# Reading an antibody interface on ribosomal protein uS19m

A helical glutamate stood out in this site, met in the starting model by aromatic rings from an antibody's heavy chain and by an arginine from its light chain. It belonged to the target, the fungal small ribosomal subunit protein uS19m, and the binder was an antibody Fv. Every structure and every judgment about binding below came from computation rather than experiment.

Target sequence: MTRSVWKGPFFVNFPNLKQAIERGIPIKTKVRACTILPSHVGAKFLIHNGKNYLPLAVTAEMVGHKLGEFAPTRVRFSYRQTKNK

Starting design: VH: EVQLVQSGAEVKKPGSSVKVSCKASGGSSSRYYISWVRQAPGQGLEWMGGIFSGIDKANYAQKFQGRVTITADESTSTAYMELSSLRSEDTAVYYCARIDLKTLILQDSWGQGTLVTVSS VL: NFMLTQPHSVSESPGKTVTISCTRSSGKIDRGFVYWYQQRPGSAPTTVIYRGDKLASGVPDRFSGSIDSSSNSASLTISGLKTEDEADYYCQSTDFSVKQRVFGGGTKLTVL

Backbone model:
Amino acid sequence: MTRSVWKGPFFVNFPNLKQAIERGIPIKTKVRACTILPSHVGAKFLIHNGKNYLPLAVTAEMVGHKLGEFAPTRVRFSYRQTKNK
Amino acid sequence: EVQLVQSGAEVKKPGSSVKVSCKASGGSSSRYYISWVRQAPGQGLEWMGGIFSGIDKANYAQKFQGRVTITADESTSTAYMELSSLRSEDTAVYYCARIDLKTLILQDSWGQGTLVTVSS
Amino acid sequence: NFMLTQPHSVSESPGKTVTISCTRSSGKIDRGFVYWYQQRPGSAPTTVIYRGDKLASGVPDRFSGSIDSSSNSASLTISGLKTEDEADYYCQSTDFSVKQRVFGGGTKLTVL
């Protein structure tokens, strides 16, 4: 068993990615495990969180993270206190 | 439209720490990236690190690894940068800059800057 | 790791055109990751150009950005120079190998 199986990046091929970025057209996806690549920077995604599609504008700092990290599955709260802004 | 207001100027002794705040006001979203950039007198801009507010993940410039801590408090819309083990060469204006992660507007908004002076 | 090299200073007369270069030392420069910032004396920086050639909101269209693949550089071009354009200009890009923002050394533009 190689030590690397769980470290491999997971890709999705998004058709018309370059054109979508150029025109600012959002890309809907449910593939939360997709690794963000340099080619994704400037894209706007609508990422499914199990209930809704949440918007994300991809910045260079996100490269190497997964899309789902930026579309949480529920409302975030502090265990000390719940606050809305 | 987002306005970033930073904490006031500080004078520090070598070996101490400083914590600079950056509060966002206006119609900001709950998801943003805050970057910290400093500028020594008469010098250029130097990136220190940044944080994704919604996932509490920070990244740091190699030069500052181990001395800088960047945090964010979503409830108050405030980011913090703490620099420890201060030296005289850390005298600089410290800026925060913000990118809204929910829109296609990928333009940084900059705070007014915070002067930190390190002298004996 | 790479560096971004800018000329230390440039000068030009009002009404003329100036170009400020930003050369990447290693690896290919990519339009999608180049930003330009203007910093007037005593002020915080402001964004002028994002993603290589896109004009930031509120910035006059006499500002433009471009990429030259053959010299591995980005350029900021300001036409119809005005005295208010006198400022320091910084380019910035991202080093994905170490996930860091890299700034150029800055260019002082004098309008005389």

Residues were numbered sequentially along each chain, without an antibody numbering scheme. The glutamate, target Glu61, lay against heavy-chain Tyr33 and Phe52 and formed a salt bridge with light-chain Arg101. Heavy-chain CDR-H2 covered target Met62 and Phe70, CDR-H3 ran beside the target strand carrying Pro55 and Ala57, and the light chain rested on a nonpolar patch of target Pro38, Val41, Ala60 and Val63. Each design was made from the best one so far, called the working design, and compared with it.

## CDR-H3 and its neighbouring loops

The first design combined the heavy-chain changes I55Q/L104V, and its predicted binding was about the same as that of the start. In CDR-H2, Ile55 had rested on target Phe70, whereas the polar glutamine only grazed His65, Glu69 and Phe70. In CDR-H3, Leu104 had reached target Gly24 and Lys44, and the shorter valine kept Lys44 alone. The lost packing seemed to matter little, and the start remained the working design.

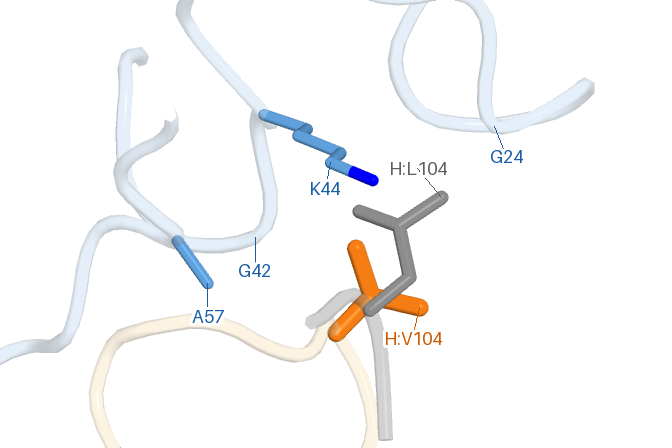
Heavy-chain L104V is shown with the old side chain in gray, the new one in orange, and target Gly24, Gly42, Lys44 and Ala57 in blue. Only one of the repeated predictions is pictured each time, with dashes for its possible hydrogen bonds; the description keeps to bonds found in a majority of the models.

Pairing heavy-chain L104D with light-chain R51T gave a poorer predicted binder. A carboxylate replaced the leucine beside target Gly24 and Lys44, while CDR-L2 lost an arginine that had brushed target Ile21 and Gly42. The complex could not be modelled reliably, so no new contacts were available to explain the result or divide the blame. Neither change was kept.

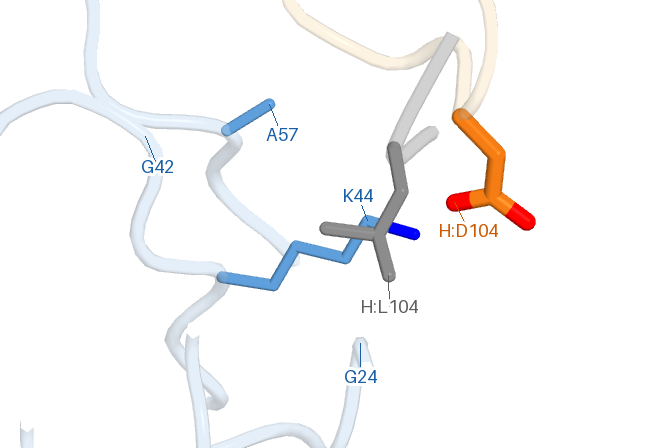
Heavy-chain L104D is shown beside target Gly24, Gly42, Lys44 and Ala57.

## CDR-H2 against target Met62 and Phe70

With heavy-chain F52Y, the antibody was expected to be a weaker binder. Phe52 had lain across target Glu61, Met62 and Phe70, but the tyrosine version yielded no trustworthy placement. Tyrosine adds only a hydroxyl, so one possible reading was that this spot accommodated a longer, more polar ring badly. Phenylalanine stayed.

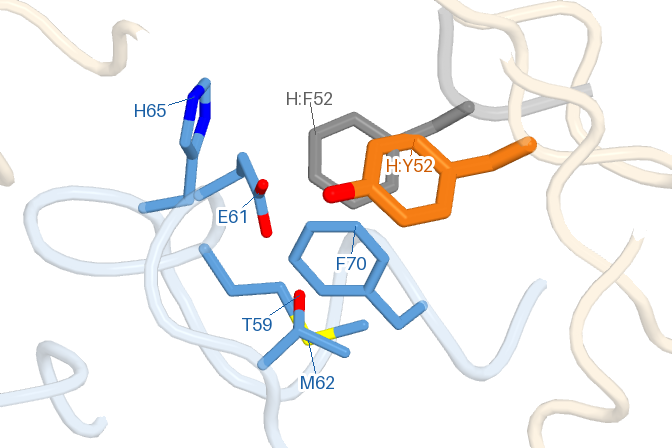
Heavy-chain F52Y is shown among target Thr59, Glu61, Met62, His65 and Phe70.

Heavy-chain G54V, in the same loop, produced a better predicted binder. Glycine had made no lasting contact, whereas valine settled against target Phe70 and its backbone formed a hydrogen bond to target Arg76. Elsewhere, heavy-chain Ile55 gained packing with target His65, and hydrogen bonds appeared from light-chain Arg51 to the target Gly42 backbone and from light-chain Thr94 to target Glu61. Covering more of an aromatic ring with a small hydrophobic side chain plausibly helped seat the whole Fv. This became the working design.

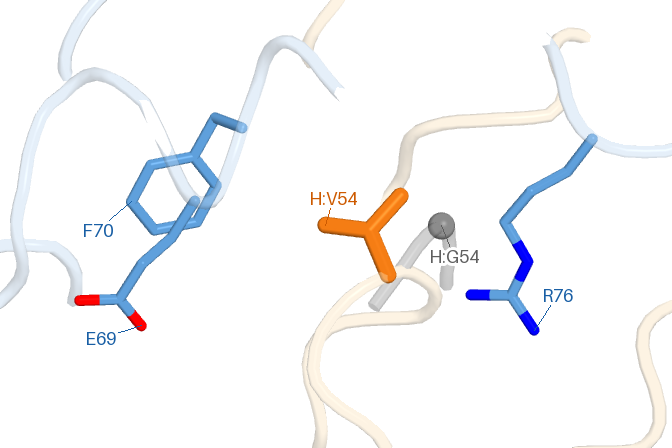
Heavy-chain G54V is shown with target Glu69, Phe70 and Arg76.

## The aromatic residues around target Ala60 and Glu61

The design carrying heavy-chain K102T and light-chain F33V was expected to be a stronger binder. Lys102 in CDR-H3 had only skimmed target Pro55, and threonine made similarly faint contact with Pro55 and Lys44. Phe33 in CDR-L1 had covered target Pro38, Val41 and Ala60, while valine retained just Ala60. Heavy-chain Arg31 gained packing against target Leu54, and light-chain Thr94 lost its hydrogen bond to target Glu61.

These contacts did not readily explain the gain. Removing a positive charge near target Lys44 may have helped, but neither change was tested alone. Both were carried forward.

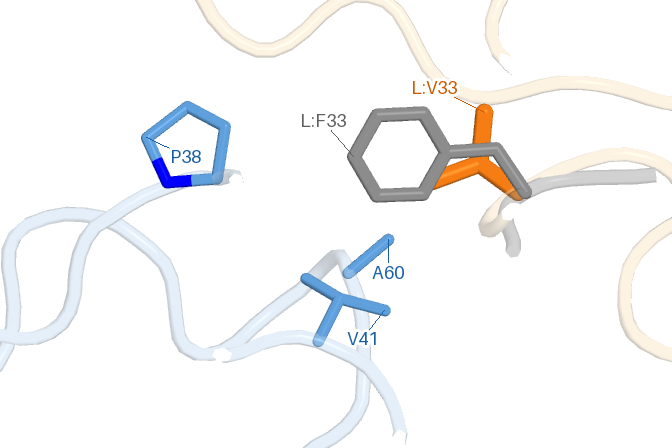
Light-chain F33V is shown with target Pro38, Val41 and Ala60.

Heavy-chain Y33L/F52I made a poorer predicted binder. Leucine in CDR-H1 still met target Glu61, and isoleucine still met Glu61, Met62 and Phe70, as the rings had. Light-chain Val33 came away from target Ala60, while light-chain Lys99 gained a hydrogen bond to the target Val63 backbone. Branched side chains may have fitted the same partners less closely than flat rings, although the separate effects were unknown. The pair was dropped.

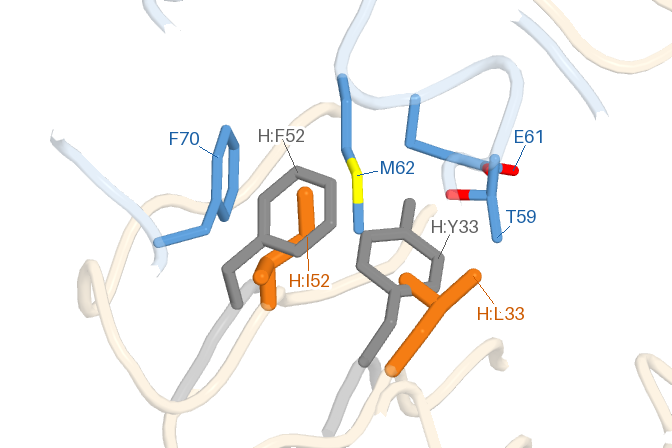
Heavy-chain Y33L/F52I is shown against target Thr59, Glu61, Met62 and Phe70.

After light-chain F96N in CDR-L3, the Fv was expected to be a weaker binder. Phenylalanine had spanned target Pro38, Ala60 and Val63, and asparagine held only Val63. Light-chain Val33 picked up target Val41, but this apparently did not make up for placing a small polar amide over a nonpolar patch. Phe96 was retained.

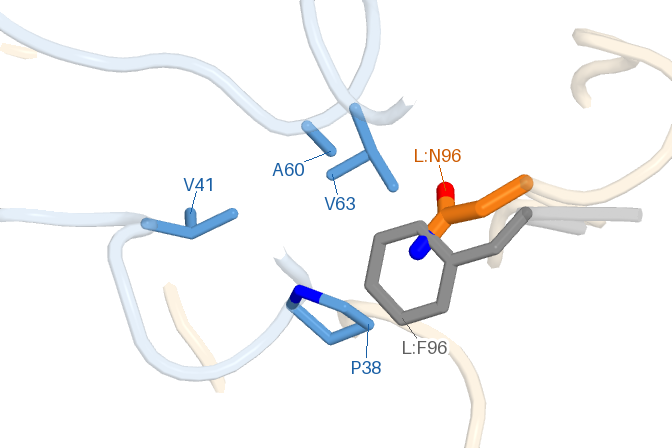
Light-chain F96N is shown with target Pro38, Val41, Ala60 and Val63.

## Across the heavy-chain loops

Heavy-chain S30G left predicted binding essentially unchanged. This CDR-H1 serine had made only glancing contact with target Arg76, and glycine made no persistent contact at all. The side chain probably contributed little, and the working design stayed as it was.

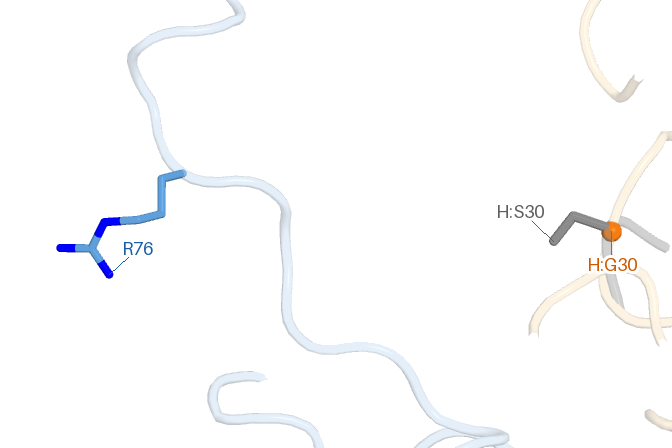
Heavy-chain S30G is shown near target Arg76.

Heavy-chain F52V gave a far poorer predicted binder. Valine kept target Phe70 but lost Glu61 and Met62. Nearby, heavy-chain Val54 and Ile55 gained target Pro72 and Glu69, respectively, and light-chain Lys99 bonded to the target Val63 backbone. Meanwhile, heavy-chain Leu104 left target Gly24 and light-chain Val33 left target Ala60. The pattern suggested that the Fv had shifted around a space valine was too small to fill. The change was discarded.

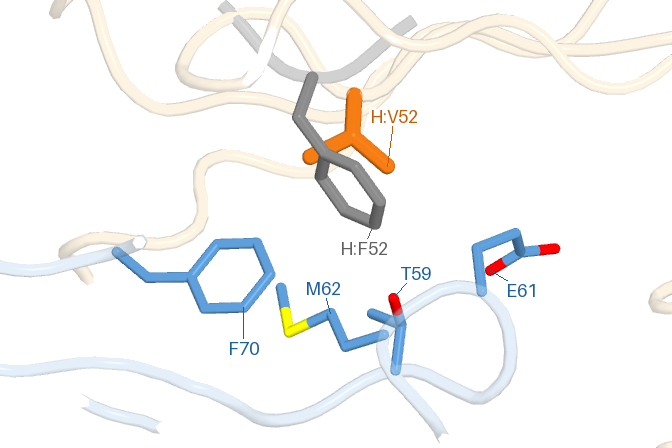
Heavy-chain F52V is shown with target Thr59, Glu61, Met62 and Phe70.

The heavy-chain T102Q design was expected to bind about as well as the working design. Glutamine, like threonine, merely brushed target Lys44 and Pro55, so its extra length apparently found nothing useful. Threonine remained.

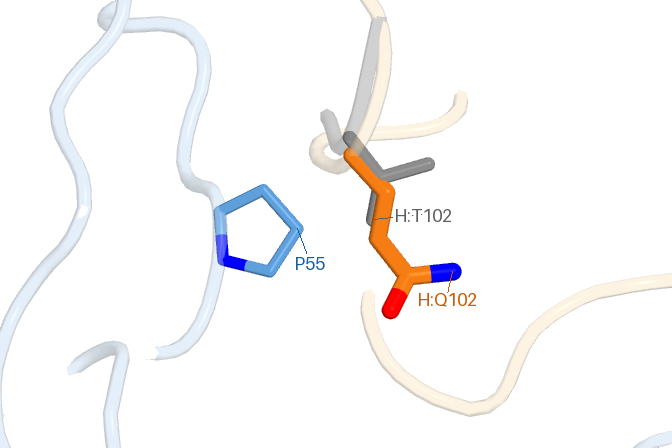
Heavy-chain T102Q is shown beside target Pro55.

## Where both chains meet the target helix

Light-chain T94Y in CDR-L3 yielded a better predicted binder. Threonine had rested against target Ala60, and tyrosine extended that packing to Glu61. A ring can lie along the methylene groups of a glutamate while leaving its carboxylate free to pair, which may have outweighed the loss of a hydrogen bond between light-chain Lys99 and target His65. The change joined the working design.

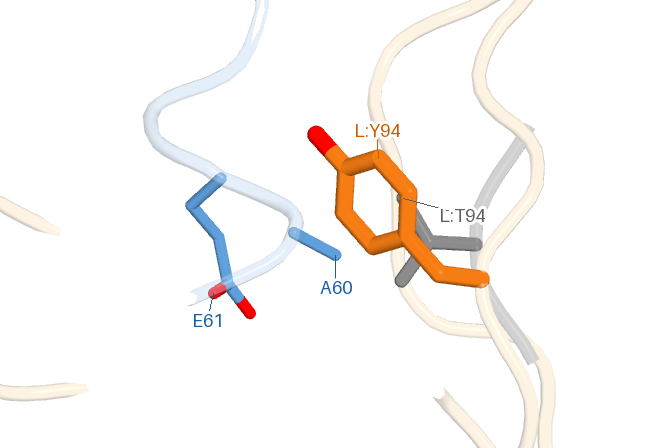
Light-chain T94Y is shown with target Ala60 and Glu61.

Heavy-chain F52Y was then made in this newer background, where it was expected to give a much weaker binder. Tyrosine preserved the packing of phenylalanine with target Glu61, Met62 and Phe70, and added hydrogen bonds to Thr59 and the Met62 backbone. Heavy-chain Arg31 and Thr102 also gained packing with target Pro55.

The contacts alone therefore failed to explain the outcome. Burying a hydroxyl strips away its water, and that cost, or some strain in the fit, may have exceeded what the new bonds returned. Phe52 again stayed.

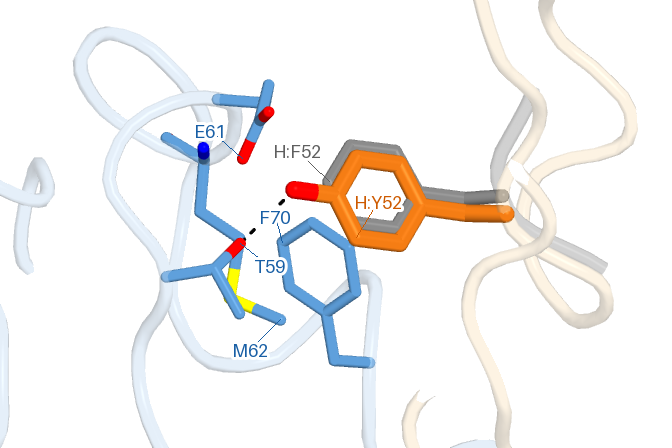
Heavy-chain F52Y is shown with target Thr59, Glu61, Met62 and Phe70.

Heavy-chain T102M together with light-chain F96L made a poorer predicted binder. Threonine had grazed target Lys44 and Pro55, and methionine grazed Pro55 only. Leucine kept target Pro38 and Val63 but gave up Val41 and Ala60, which Phe96 had also covered. Reduced coverage of this patch would agree with the F96N result, though the methionine could not be excluded as a cause. Neither change was adopted.

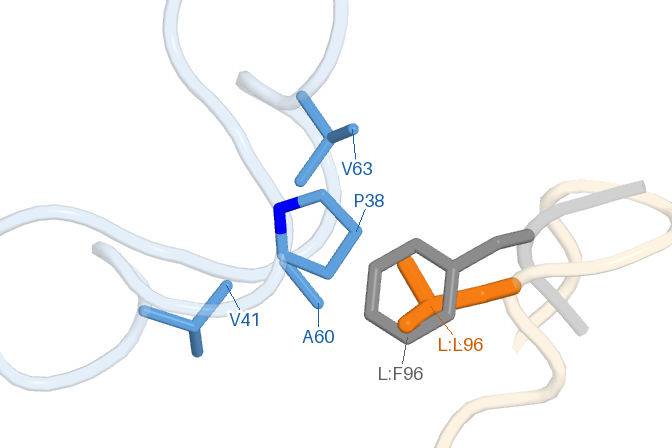
Light-chain F96L is shown over target Pro38, Val41, Ala60 and Val63.

## CDR-H3 beside target Lys44

On its own, heavy-chain L104V gave a comparable predicted binder. As before, valine held target Lys44 and lost the leucine's contact with Gly24, suggesting that this contact was dispensable. The working design kept leucine.

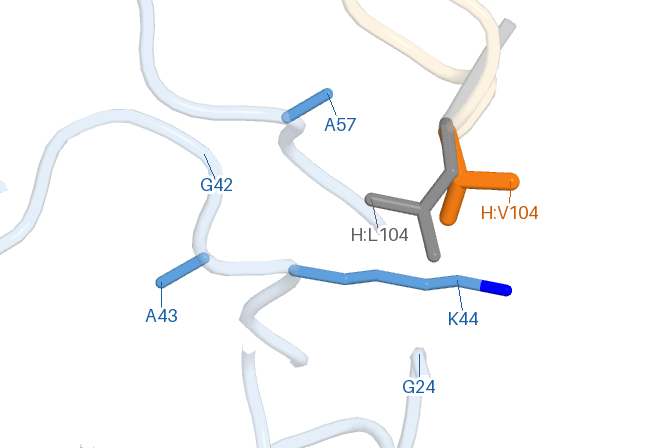
Heavy-chain L104V is shown with target Gly24, Gly42, Ala43, Lys44 and Ala57.

Heavy-chain L104D alone was expected to make neither a stronger nor a weaker binder. Aspartate lost target Gly24 but stayed against Lys44 and formed a salt bridge with it. Such ion pairs often repay little more than the cost of shedding water, and the change was not kept. The result cast suspicion on light-chain R51T in the earlier pairing, although the background had changed in between.

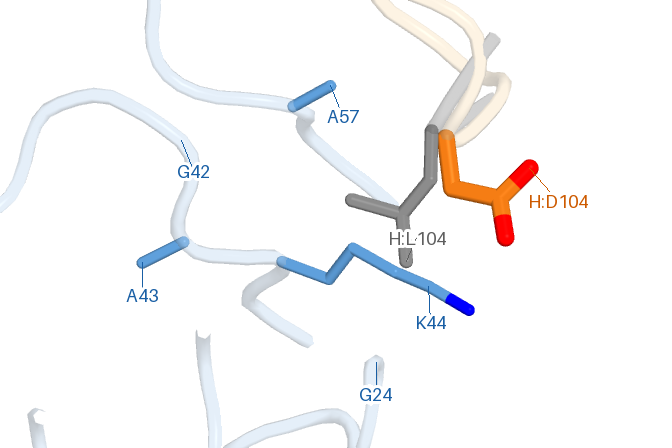
Heavy-chain L104D is shown with target Gly24, Gly42, Ala43, Lys44 and Ala57.

## The interface as a whole

The best design overall carried heavy-chain G54V/K102T and light-chain F33V/T94Y. It was a far better predicted binder than the start, and its interface was modelled with confidence.

Final design: VH: EVQLVQSGAEVKKPGSSVKVSCKASGGSSSRYYISWVRQAPGQGLEWMGGIFSVIDKANYAQKFQGRVTITADESTSTAYMELSSLRSEDTAVYYCARIDLTTLILQDSWGQGTLVTVSS VL: NFMLTQPHSVSESPGKTVTISCTRSSGKIDRGVVYWYQQRPGSAPTTVIYRGDKLASGVPDRFSGSIDSSSNSASLTISGLKTEDEADYYCQSYDFSVKQRVFGGGTKLTVL

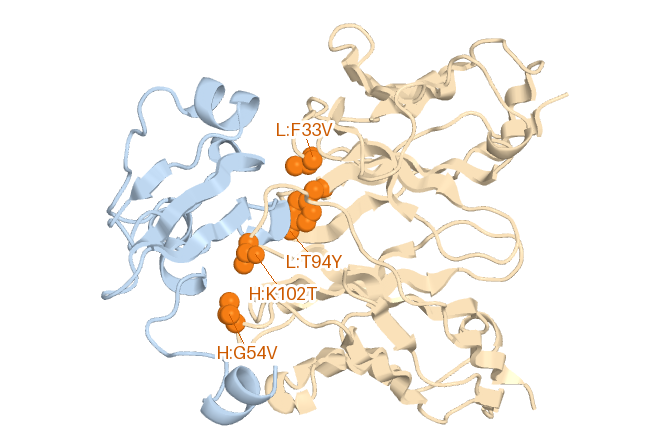
The final complex is shown with the target in pale blue, the binder in pale orange, and side chains that differ from the start as orange spheres.

The predictions favored aromatic and hydrophobic cover over the target surface from Ala60 to Val63 and around Phe70. The clearest preference was for phenylalanine at heavy-chain position 52. They also favored phenylalanine at light-chain 96 across the nonpolar patch, tyrosine at light-chain 94 against target Ala60 and Glu61, and valine at heavy-chain 54 against target Phe70. Heavy-chain Thr102 and light-chain Val33 were supported only as a pair, while heavy-chain positions 30 and 104 tolerated the single changes tried.

Polar contacts accompanied this packing in the final model. Salt bridges joined light-chain Arg101 to target Glu61 and heavy-chain Glu74 to target Arg76, while heavy-chain Arg31 and Leu101 and light-chain Arg51 formed hydrogen bonds to the target backbone. None of these binder residues was changed alone, so their importance remained an inference.

The predictions argued against shrinking heavy-chain Phe52 or adding a hydroxyl to it, and against a small polar residue in place of light-chain Phe96. On this target they favored well-fitted nonpolar packing, and an added hydrogen bond or salt bridge was no assurance of a better predicted binder.